# Side-chain replacements in a minibinder against bacterial dihydrofolate reductase

This site on bacterial dihydrofolate reductase posed a problem of mixed chemistry. Aromatic and aliphatic side chains from a helix and nearby strands lay among charged and polar groups, so a binder had to cover nonpolar surface while accommodating neighbours that favor water or hydrogen bonds.

Target sequence: MNRKFDIVVAHDSNNGIGYANQLAWHLPEDMAFFKQLTMGKHYDHKPNIVIMGRKTYESIPQAFRPLKNRINIVLTQSKFNVSDNDTIIATSIDNALFQANTLIQSGDANQIFCIGGKTVYEAMISNQYCRYLYVTVLNNEYQCDAFFPEYNQIFERINCSEKQTSTSGITYQFQLWQSKQFKTN

Starting 65-residue minibinder: MFFTIEDPEQKKIFEKAYKKAEKKAKKEGITFEMIIFAKAFAEFLRTLKRKGLKLDESLKNSLKQ

In silico complex, binder last:
Amino acid sequence: MNRKFDIVVAHDSNNGIGYANQLAWHLPEDMAFFKQLTMGKHYDHKPNIVIMGRKTYESIPQAFRPLKNRINIVLTQSKFNVSDNDTIIATSIDNALFQANTLIQSGDANQIFCIGGKTVYEAMISNQYCRYLYVTVLNNEYQCDAFFPEYNQIFERINCSEKQTSTSGITYQFQLWQSKQFKTN
Amino acid sequence: MFFTIEDPEQKKIFEKAYKKAEKKAKKEGITFEMIIFAKAFAEFLRTLKRKGLKLDESLKNSLKQ
Repeated sequence: MNRKFDIVVAHDSNNGIGYANQLAWHLPEDMAFFKQLTMGKHYDHKPNIVIMGRKTYESIPQAFRPLKNRINIVLTQSKFNVSDNDTIIATSIDNALFQANTLIQSGDANQIFCIGGKTVYEAMISNQYCRYLYVTVLNNEYQCDAFFPEYNQIFERINCSEKQTSTSGITYQFQLWQSKQFKTN
Repeated sequence: MFFTIEDPEQKKIFEKAYKKAEKKAKKEGITFEMIIFAKAFAEFLRTLKRKGLKLDESLKNSLKQ
């Protein structure tokens, strides 16, 4: 039984992740990274799972939700009717992980990614099954009203790209962090 | 690759950028595929700008999916 999940996040120099339920920046390099990572390799033709809060799901334009070729699990305790059949509702983190791991055990899915937002990140980052953080750090400060929790004490950085500058002047870097808790063999 | 580059010229540009990024990562001991992809896509966008090419519309839409 391999209960594990990873987190995917882009945050600014002050851990900001958004403003008014939207990203505070436009970074095509991160959009491509997100899509490639969360869709993964389909050598066995099994989709990955993305877990997100209701507000994050609703922030995706309707034409583009659920996120294509990924099993979407939406966390909500309130009544929430989705307009399509490919979205799974979960009432708690434990429920979401249980449903996700059931799909993996039955051979219907591969990896689990938590994709936010603020409340979901806060609840999942200290979970014992959190393995990796895939972090895109924007090296500037943007106007944000939602923030990613501090992670330096419970994760260690194990890989990073060089710093790069987008054509629009945004300086950013991709980083991989591993949970200190998860490293037990 | 899980997103579509329908323009043949841009597809070739990305494939060349990926091969370059892959070789460079190997020399630096970087084996994590997502870092390699990230380097490749950044180089791809820089190359498009140098050539005066705009990101293909189908690729823009693919990034949103």

All structures were computed, and the effect of each replacement was inferred from the predicted interface rather than measured. Each mutant was made from, and compared with, the best design so far, called the template.

## 1. Leu45 and Lys49

The first mutant had phenylalanine in place of Leu45 and histidine in place of Lys49, both in the binder's second helix. Leu45 had rested against target Glu29, and Lys49 against target Thr167. Predicted affinity was lower. The mutant could not be placed reliably on the target, so no contacts were available to explain the loss.

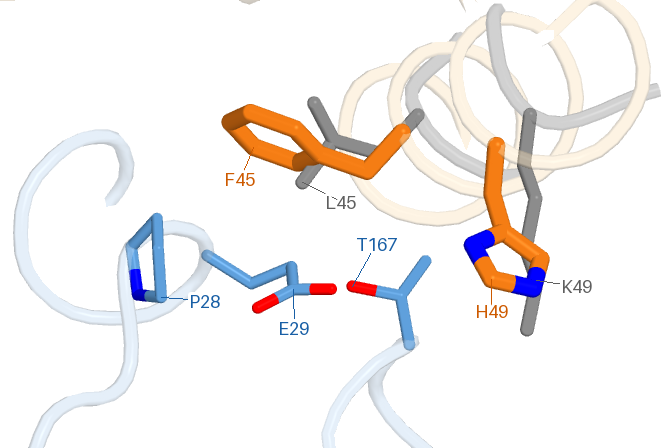
Phenylalanine in place of Leu45 and histidine in place of Lys49, with old side chains gray, new ones orange, and target Pro28, Glu29 and Thr167 blue. The close-ups each come from a single predicted structure, whose polar contacts are dashed; the text goes by what most predictions agree on, which may be fewer bonds.

## 2. Phe32 and Met34

Leucine in place of Phe32, in a binder loop, was paired with isoleucine in place of Met34, in the second helix. Phe32 had contacted target Tyr134 and Leu176, while Met34 had lain against target Phe33, Gln36 and Leu37.

Predicted affinity was higher, and this mutant became the template. Leu32 only grazed target Asn159 and Leu176, and Ile34 kept the methionine's partners. More compact nonpolar side chains may have fitted better, although neither replacement could be credited separately.

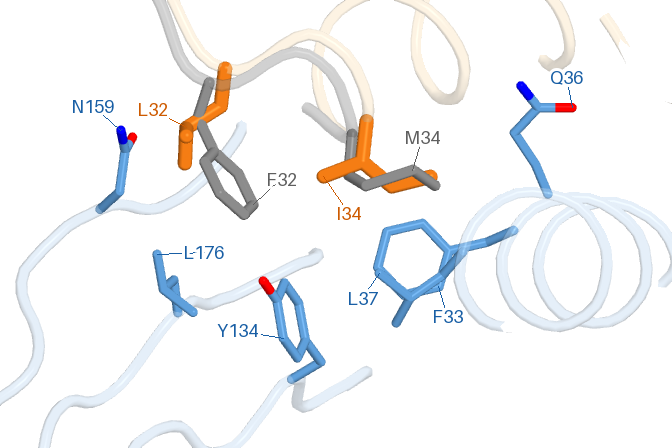
Leucine in place of Phe32 and isoleucine in place of Met34, with target Phe33, Gln36, Leu37, Tyr134, Asn159 and Leu176.

## 3. Ile34

Alanine in place of Ile34 shortened the binder side chain facing target Phe33, Gln36 and Leu37. The result was a much higher predicted affinity, and the alanine was carried forward.

Ala34 still reached the same residues. Elsewhere, binder Glu28 gained a hydrogen bond to the backbone of target Glu162, while binder Lys24 lost its salt bridge to that residue. Alanine favors helices more than β-branched isoleucine does, and with these neighbours its methyl group probably let the binder sit more snugly against the target helix.

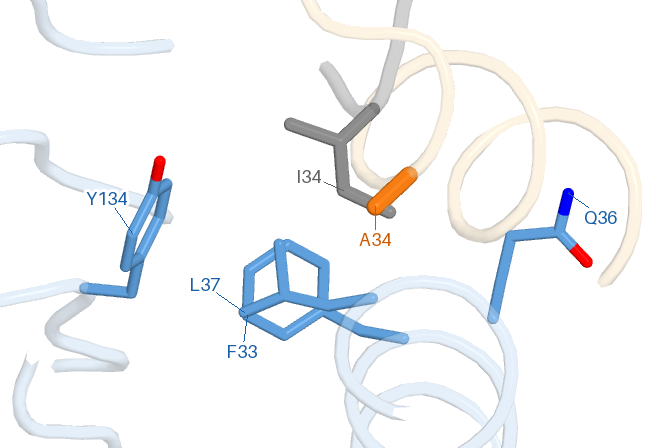
Alanine in place of Ile34, with target Phe33, Gln36, Leu37 and Tyr134.

## 4. Ile35

This mutant carried phenylalanine in place of Ile35, a second-helix residue that had touched the aromatic target residues Phe33 and Phe174. Its predicted affinity was lower than the template's. Phe35 kept those partners and extended to target Gln175 and Leu176. The wider reach brought no benefit, perhaps because the rigid ring fitted poorly in a space that suited isoleucine.

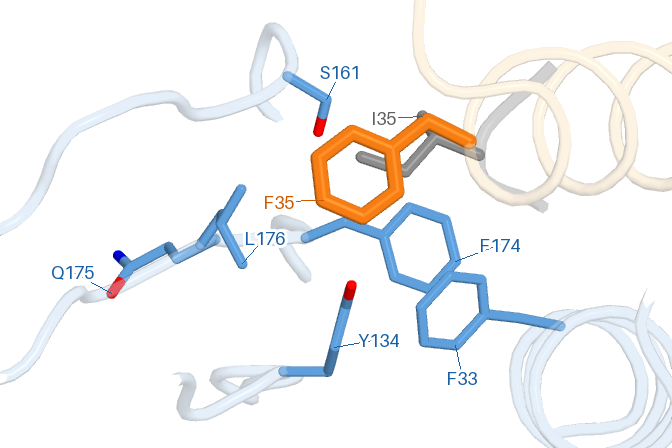
Phenylalanine in place of Ile35, with target Phe33, Phe174, Gln175 and Leu176.

## 5. Glu33 and Ala42

The second helix received arginine in place of Glu33 and valine in place of Ala42. Glu33 had lightly brushed target Gln36 and Lys41, and Ala42 had sat against target Glu29.

Predicted affinity was far lower, and no dependable binding arrangement emerged. A positive charge near target Lys41 or extra bulk at binder position 42 could have been responsible, but both explanations remained conjecture.

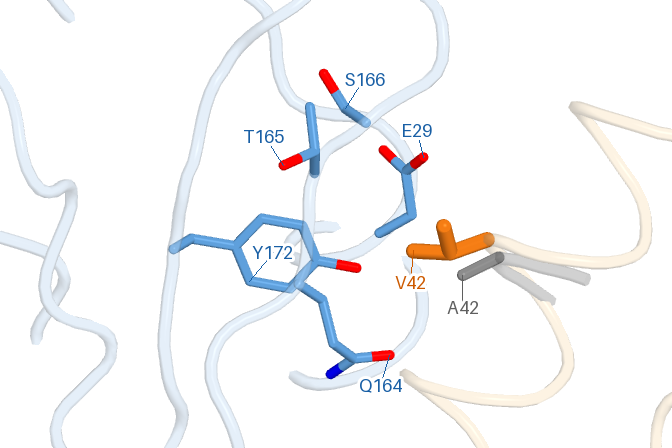
Valine in place of Ala42, with the mutant laid onto the template's pose near target Glu29, Gln164, Thr165, Ser166 and Tyr172.

## 6. Glu28 and Leu32

Aspartate in place of Glu28, in the first helix, accompanied methionine in place of Leu32. Glu28 had lain against target Glu162 and hydrogen-bonded to its backbone despite their like charges. Leu32 had by now settled against target Tyr134.

The pair lowered predicted affinity. Met32 touched target Phe33 as well as Tyr134, while Asp28 stayed near target Glu162 without the hydrogen bond. The shorter acid may have kept the repulsion and lost the compensation, though the methionine could also have contributed.

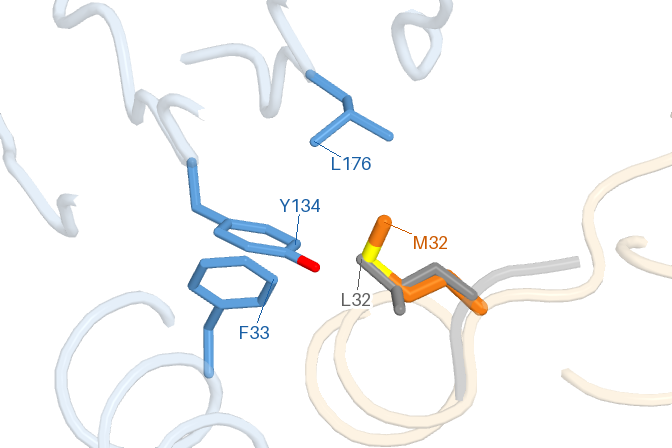
Methionine in place of Leu32, with target Phe33, Tyr134 and Leu176.

## 7. Glu28 and Arg46

Here the binder had proline in place of Glu28, the partner of target Glu162, and alanine in place of Arg46, which had reached from the second helix to target Thr167. A much lower predicted affinity followed.

Pro28 made no consistent target contact, Ala46 scarcely reached target Thr167, and binder Ser62 lost a hydrogen bond to target Lys35. Proline lacks a backbone NH and may also have disturbed the first helix, but the effects of the two replacements could not be separated.

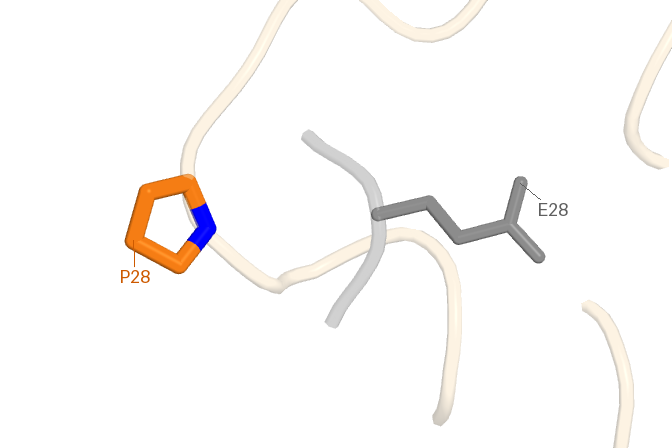
Proline in place of Glu28, with the template laid onto the mutant's pose and no target residue close enough to be drawn.

## 8. Glu28

Asparagine in place of Glu28 put a shorter, neutral side chain at the binder position that had contacted target Glu162. Predicted affinity came out lower. Asn28 had no lasting contact with the target, although binder Lys39 gained a salt bridge to target Glu162. In this template, glutamate's reach and hydrogen bond apparently outweighed the cost of neighbouring negative charges.

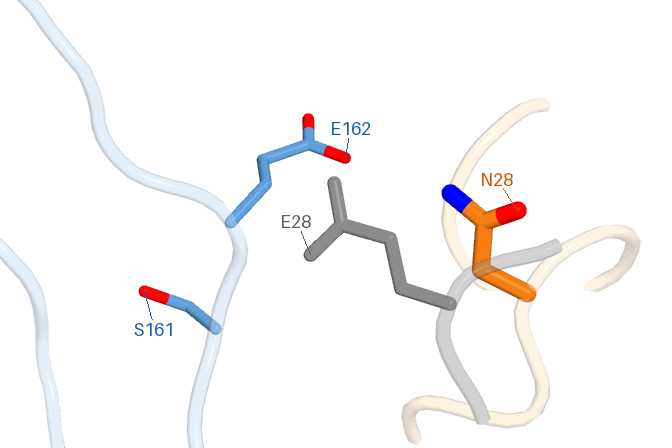
Asparagine in place of Glu28, with target Ser161 and Glu162.

## 9. Lys39 and Lys49

Aspartate in place of Lys39 and glutamine in place of Lys49 removed positive charge from the second helix. Lys39 had skimmed target Ser161 and Gln164, and Lys49 had touched target Thr167 and hydrogen-bonded to its backbone.

Predicted affinity was essentially unchanged, and the template was retained. Asp39 formed a hydrogen bond to target Gln164, whereas Gln49 met target Thr167 without one. Binder Glu28 also lost its bond to target Glu162. Gains and losses may have cancelled, or these polar contacts may have mattered little here.

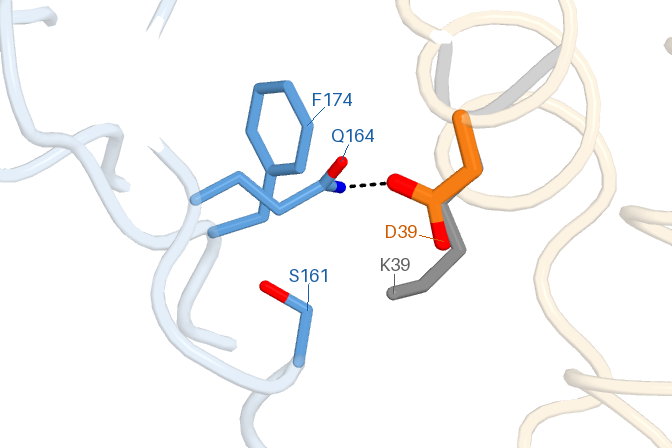
Aspartate in place of Lys39, with target Ser161, Gln164 and Phe174.

## 10. Phe2 and Asn61

Histidine in place of Phe2, in the N-terminal loop, came with lysine in place of Asn61, in the third helix. Phe2 had contacted target Gln36, Met39, Gly40 and His42, and Asn61 had touched target Phe64.

The mutant had a higher predicted affinity and became the template. His2 lay against target Gln36, Met39 and Tyr43 and hydrogen-bonded to the backbone of target Gly40, while Lys61 remained on target Phe64. Binder Glu33 gained a hydrogen bond to target Gln36. A ring able to hydrogen-bond plausibly suited this partly polar patch, but histidine's contribution was not isolated from lysine's.

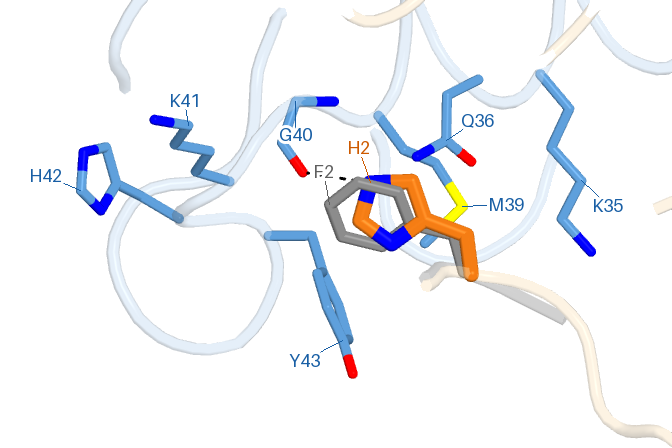
Histidine in place of Phe2, with target Gln36, Met39, Gly40, His42 and Tyr43.

## 11. Ile35

Phenylalanine in place of Ile35 was tried on the new template, where the isoleucine still met target Phe33 and Phe174. Predicted affinity was far lower. Phe35 added contacts with target Asn159, Cys160 and Gln175, but binder Ala34 lost touch with target Gln36, and binder Glu28 lost its backbone bond to target Glu162. The ring probably pushed its neighbours out of position.

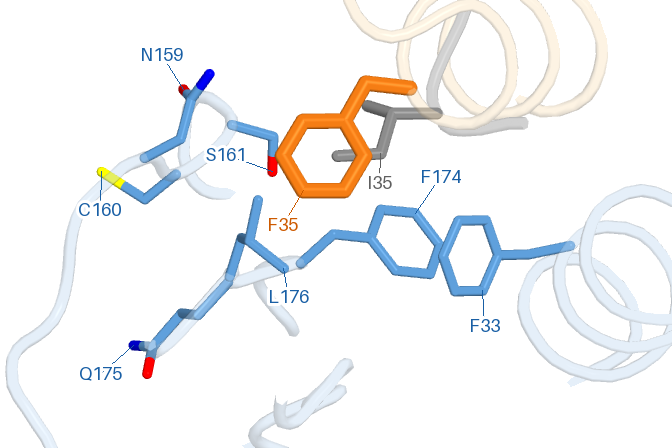
Phenylalanine in place of Ile35, with target Phe33, Asn159, Cys160, Phe174 and Gln175.

## 12. Ala34 and Ile35

This mutant combined isoleucine in place of Ala34 with phenylalanine in place of Ile35. Ala34 had faced target Phe33, Gln36 and Leu37, and Ile35 had faced target Phe33 and Phe174. Predicted affinity stayed about level, and neither replacement was kept.

Ile34 retained the alanine's partners, and Phe35 spread onto target Asn159, Cys160, Ser161 and Gln175. Binder Glu33 gained a salt bridge to target Lys41, while binder Glu28 and Leu32 lost their hold on target Glu162 and Tyr134. Relative to mutant 11, isoleucine offset the cost of phenylalanine, suggesting that the two larger residues together supported a somewhat different seating.

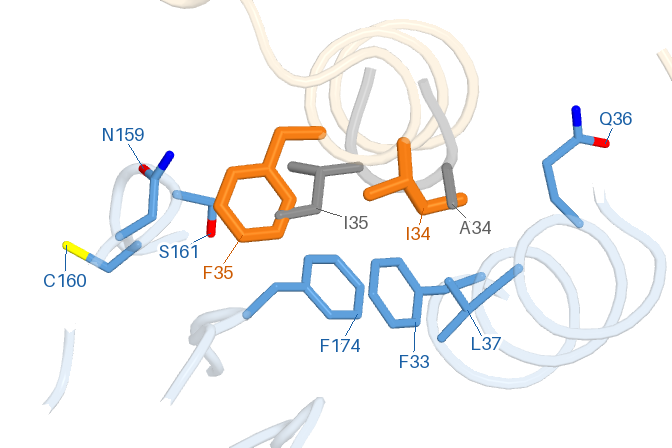
Isoleucine in place of Ala34 and phenylalanine in place of Ile35, with target Phe33, Gln36, Leu37, Asn159, Cys160, Ser161 and Phe174.

## 13. Ile35 and Lys64

Phenylalanine in place of Ile35 was next joined by methionine in place of Lys64, in the third helix. Ile35 had touched target Phe33 and Phe174, and Lys64 had lain along target Phe64.

Together they gave a lower predicted affinity. Met64 kept the lysine's contact, Phe35 additionally reached target Gln175 and Leu176, and binder Glu28 lost its hydrogen bond. Mutants 4 and 11 pointed to the phenylalanine as the likelier cause.

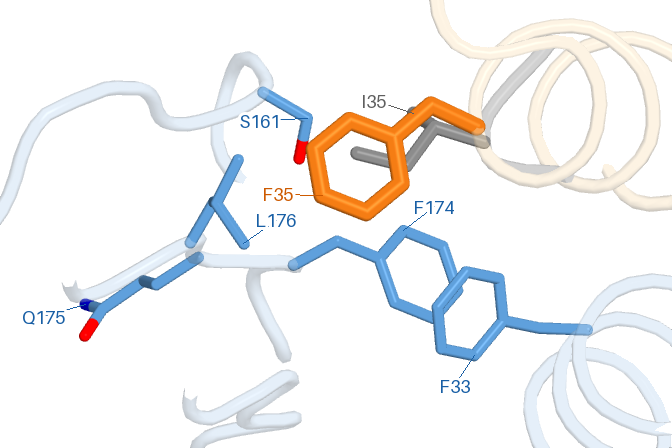
Phenylalanine in place of Ile35, with target Phe33, Ser161, Phe174, Gln175 and Leu176.

## 14. Ala34 and Lys39

The binder received isoleucine in place of Ala34, which had contacted target Phe33, Gln36 and Leu37, and methionine in place of Lys39, which had grazed target Ser161 and Gln164. Affinity was predicted to be much lower.

Ile34 kept the same partners, and Met39 made only marginal contact with target Gln164. Binder Glu28 and Glu33 lost their hydrogen bonds, and binder Leu32 left target Tyr134. Bulk at position 34 probably shifted the helix, consistent with mutant 3, though methionine may have added to the loss.

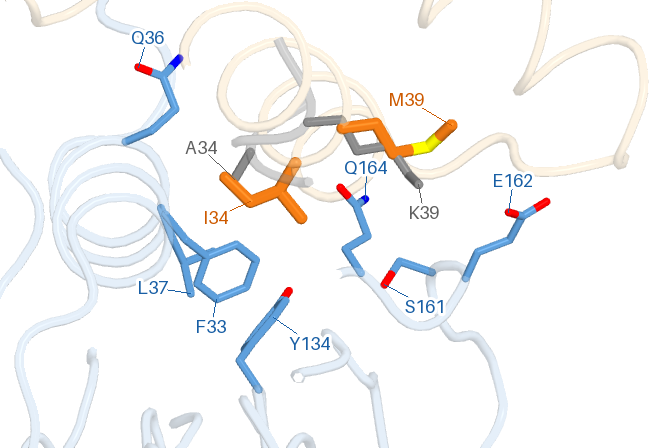
Isoleucine in place of Ala34 and methionine in place of Lys39, with target Phe33, Gln36, Leu37, Ser161 and Gln164.

## 15. Ala34 and Leu55

Isoleucine in place of Ala34, opposite target Phe33, Gln36 and Leu37, was paired with methionine in place of Leu55, a loop residue without a regular target partner. Predicted affinity fell below the template's.

Met55 likewise made no persistent contact. Ile34 held the alanine's partners, but binder Glu28 and Leu32 again lost contacts with target Glu162 and Tyr134. This recurring pattern implicated isoleucine more than methionine.

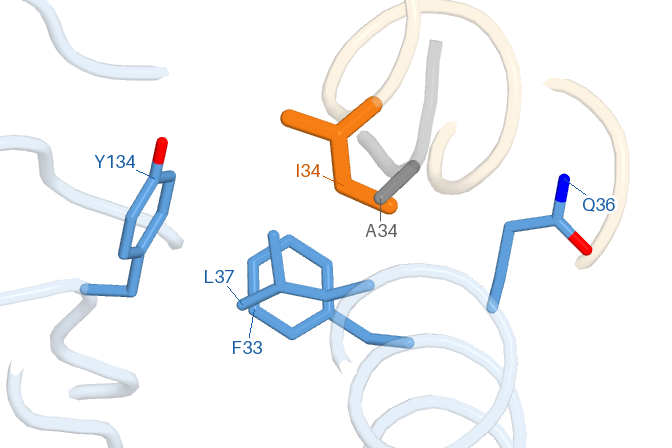
Isoleucine in place of Ala34, with target Phe33, Gln36, Leu37 and Tyr134.

## 16. Lys64

Methionine in place of Lys64, which had rested on target Phe64, was tested alone. Predicted affinity was about the same, and the template was kept. Met64 touched the same ring, suggesting that the contact depended on a long aliphatic chain more than on charge.

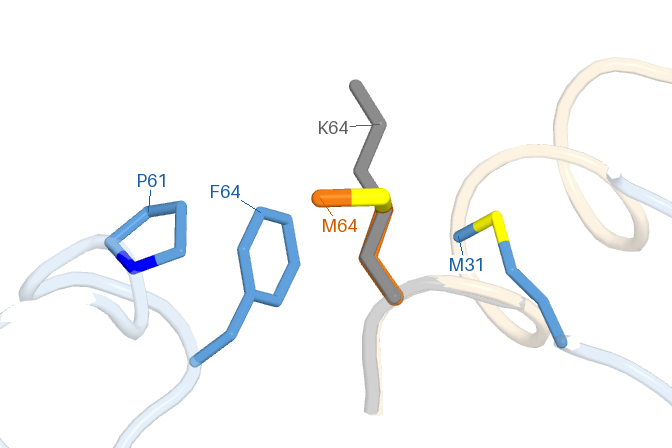
Methionine in place of Lys64, with target Met31, Pro61 and Phe64.

## The resulting design and what the predictions favored

Mutant 10 was the best design overall, with a confidently modelled interface and a far higher predicted affinity than the starting binder. It carried the replacements His2, Leu32, Ala34 and Lys61.

Final sequence: MHFTIEDPEQKKIFEKAYKKAEKKAKKEGITLEAIIFAKAFAEFLRTLKRKGLKLDESLKKSLKQ

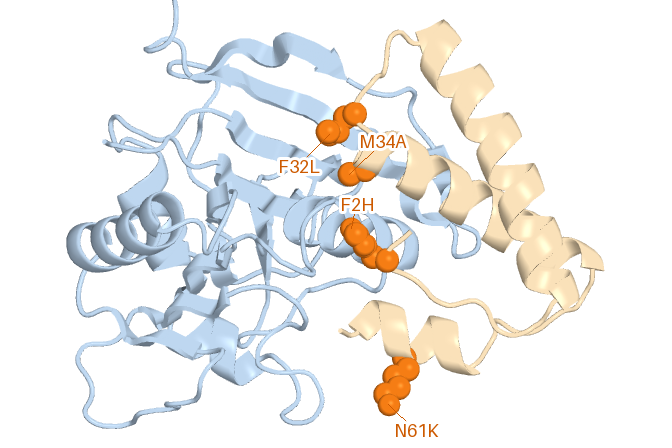
The whole final complex, with the target pale blue, the binder pale orange and side chains that differ from the start as orange spheres.

The predictions favored a compact, nonpolar face on the binder's second helix. Ala34, the clearest single gain, sat against target Phe33, Gln36 and Leu37, while binder Ile35 and Ala38 covered target Phe33 and Phe174. Binder Phe3, Phe37, Phe41 and Leu63 gathered around target Ala32, though they and Ala38 were never varied.

Around this core, the favored binder had a long acid at position 28 reaching the backbone of target Glu162, although mutants 9 and 12 lost that bond at no net cost. Leucine at 32, histidine at 2 and lysine at 61 were supported only as members of pairs. Either lysine or methionine served at binder position 64.

The predictions argued against phenylalanine at 35 beside Ala34, isoleucine rather than alanine at 34 beside Ile35, and shorter side chains at 28. Enlarging 34 and 35 together only broke even. The paired replacements at 33 and 42, and at 45 and 49, were also disfavored. Throughout, fit between neighbouring side chains appeared to matter more than touching additional target residues.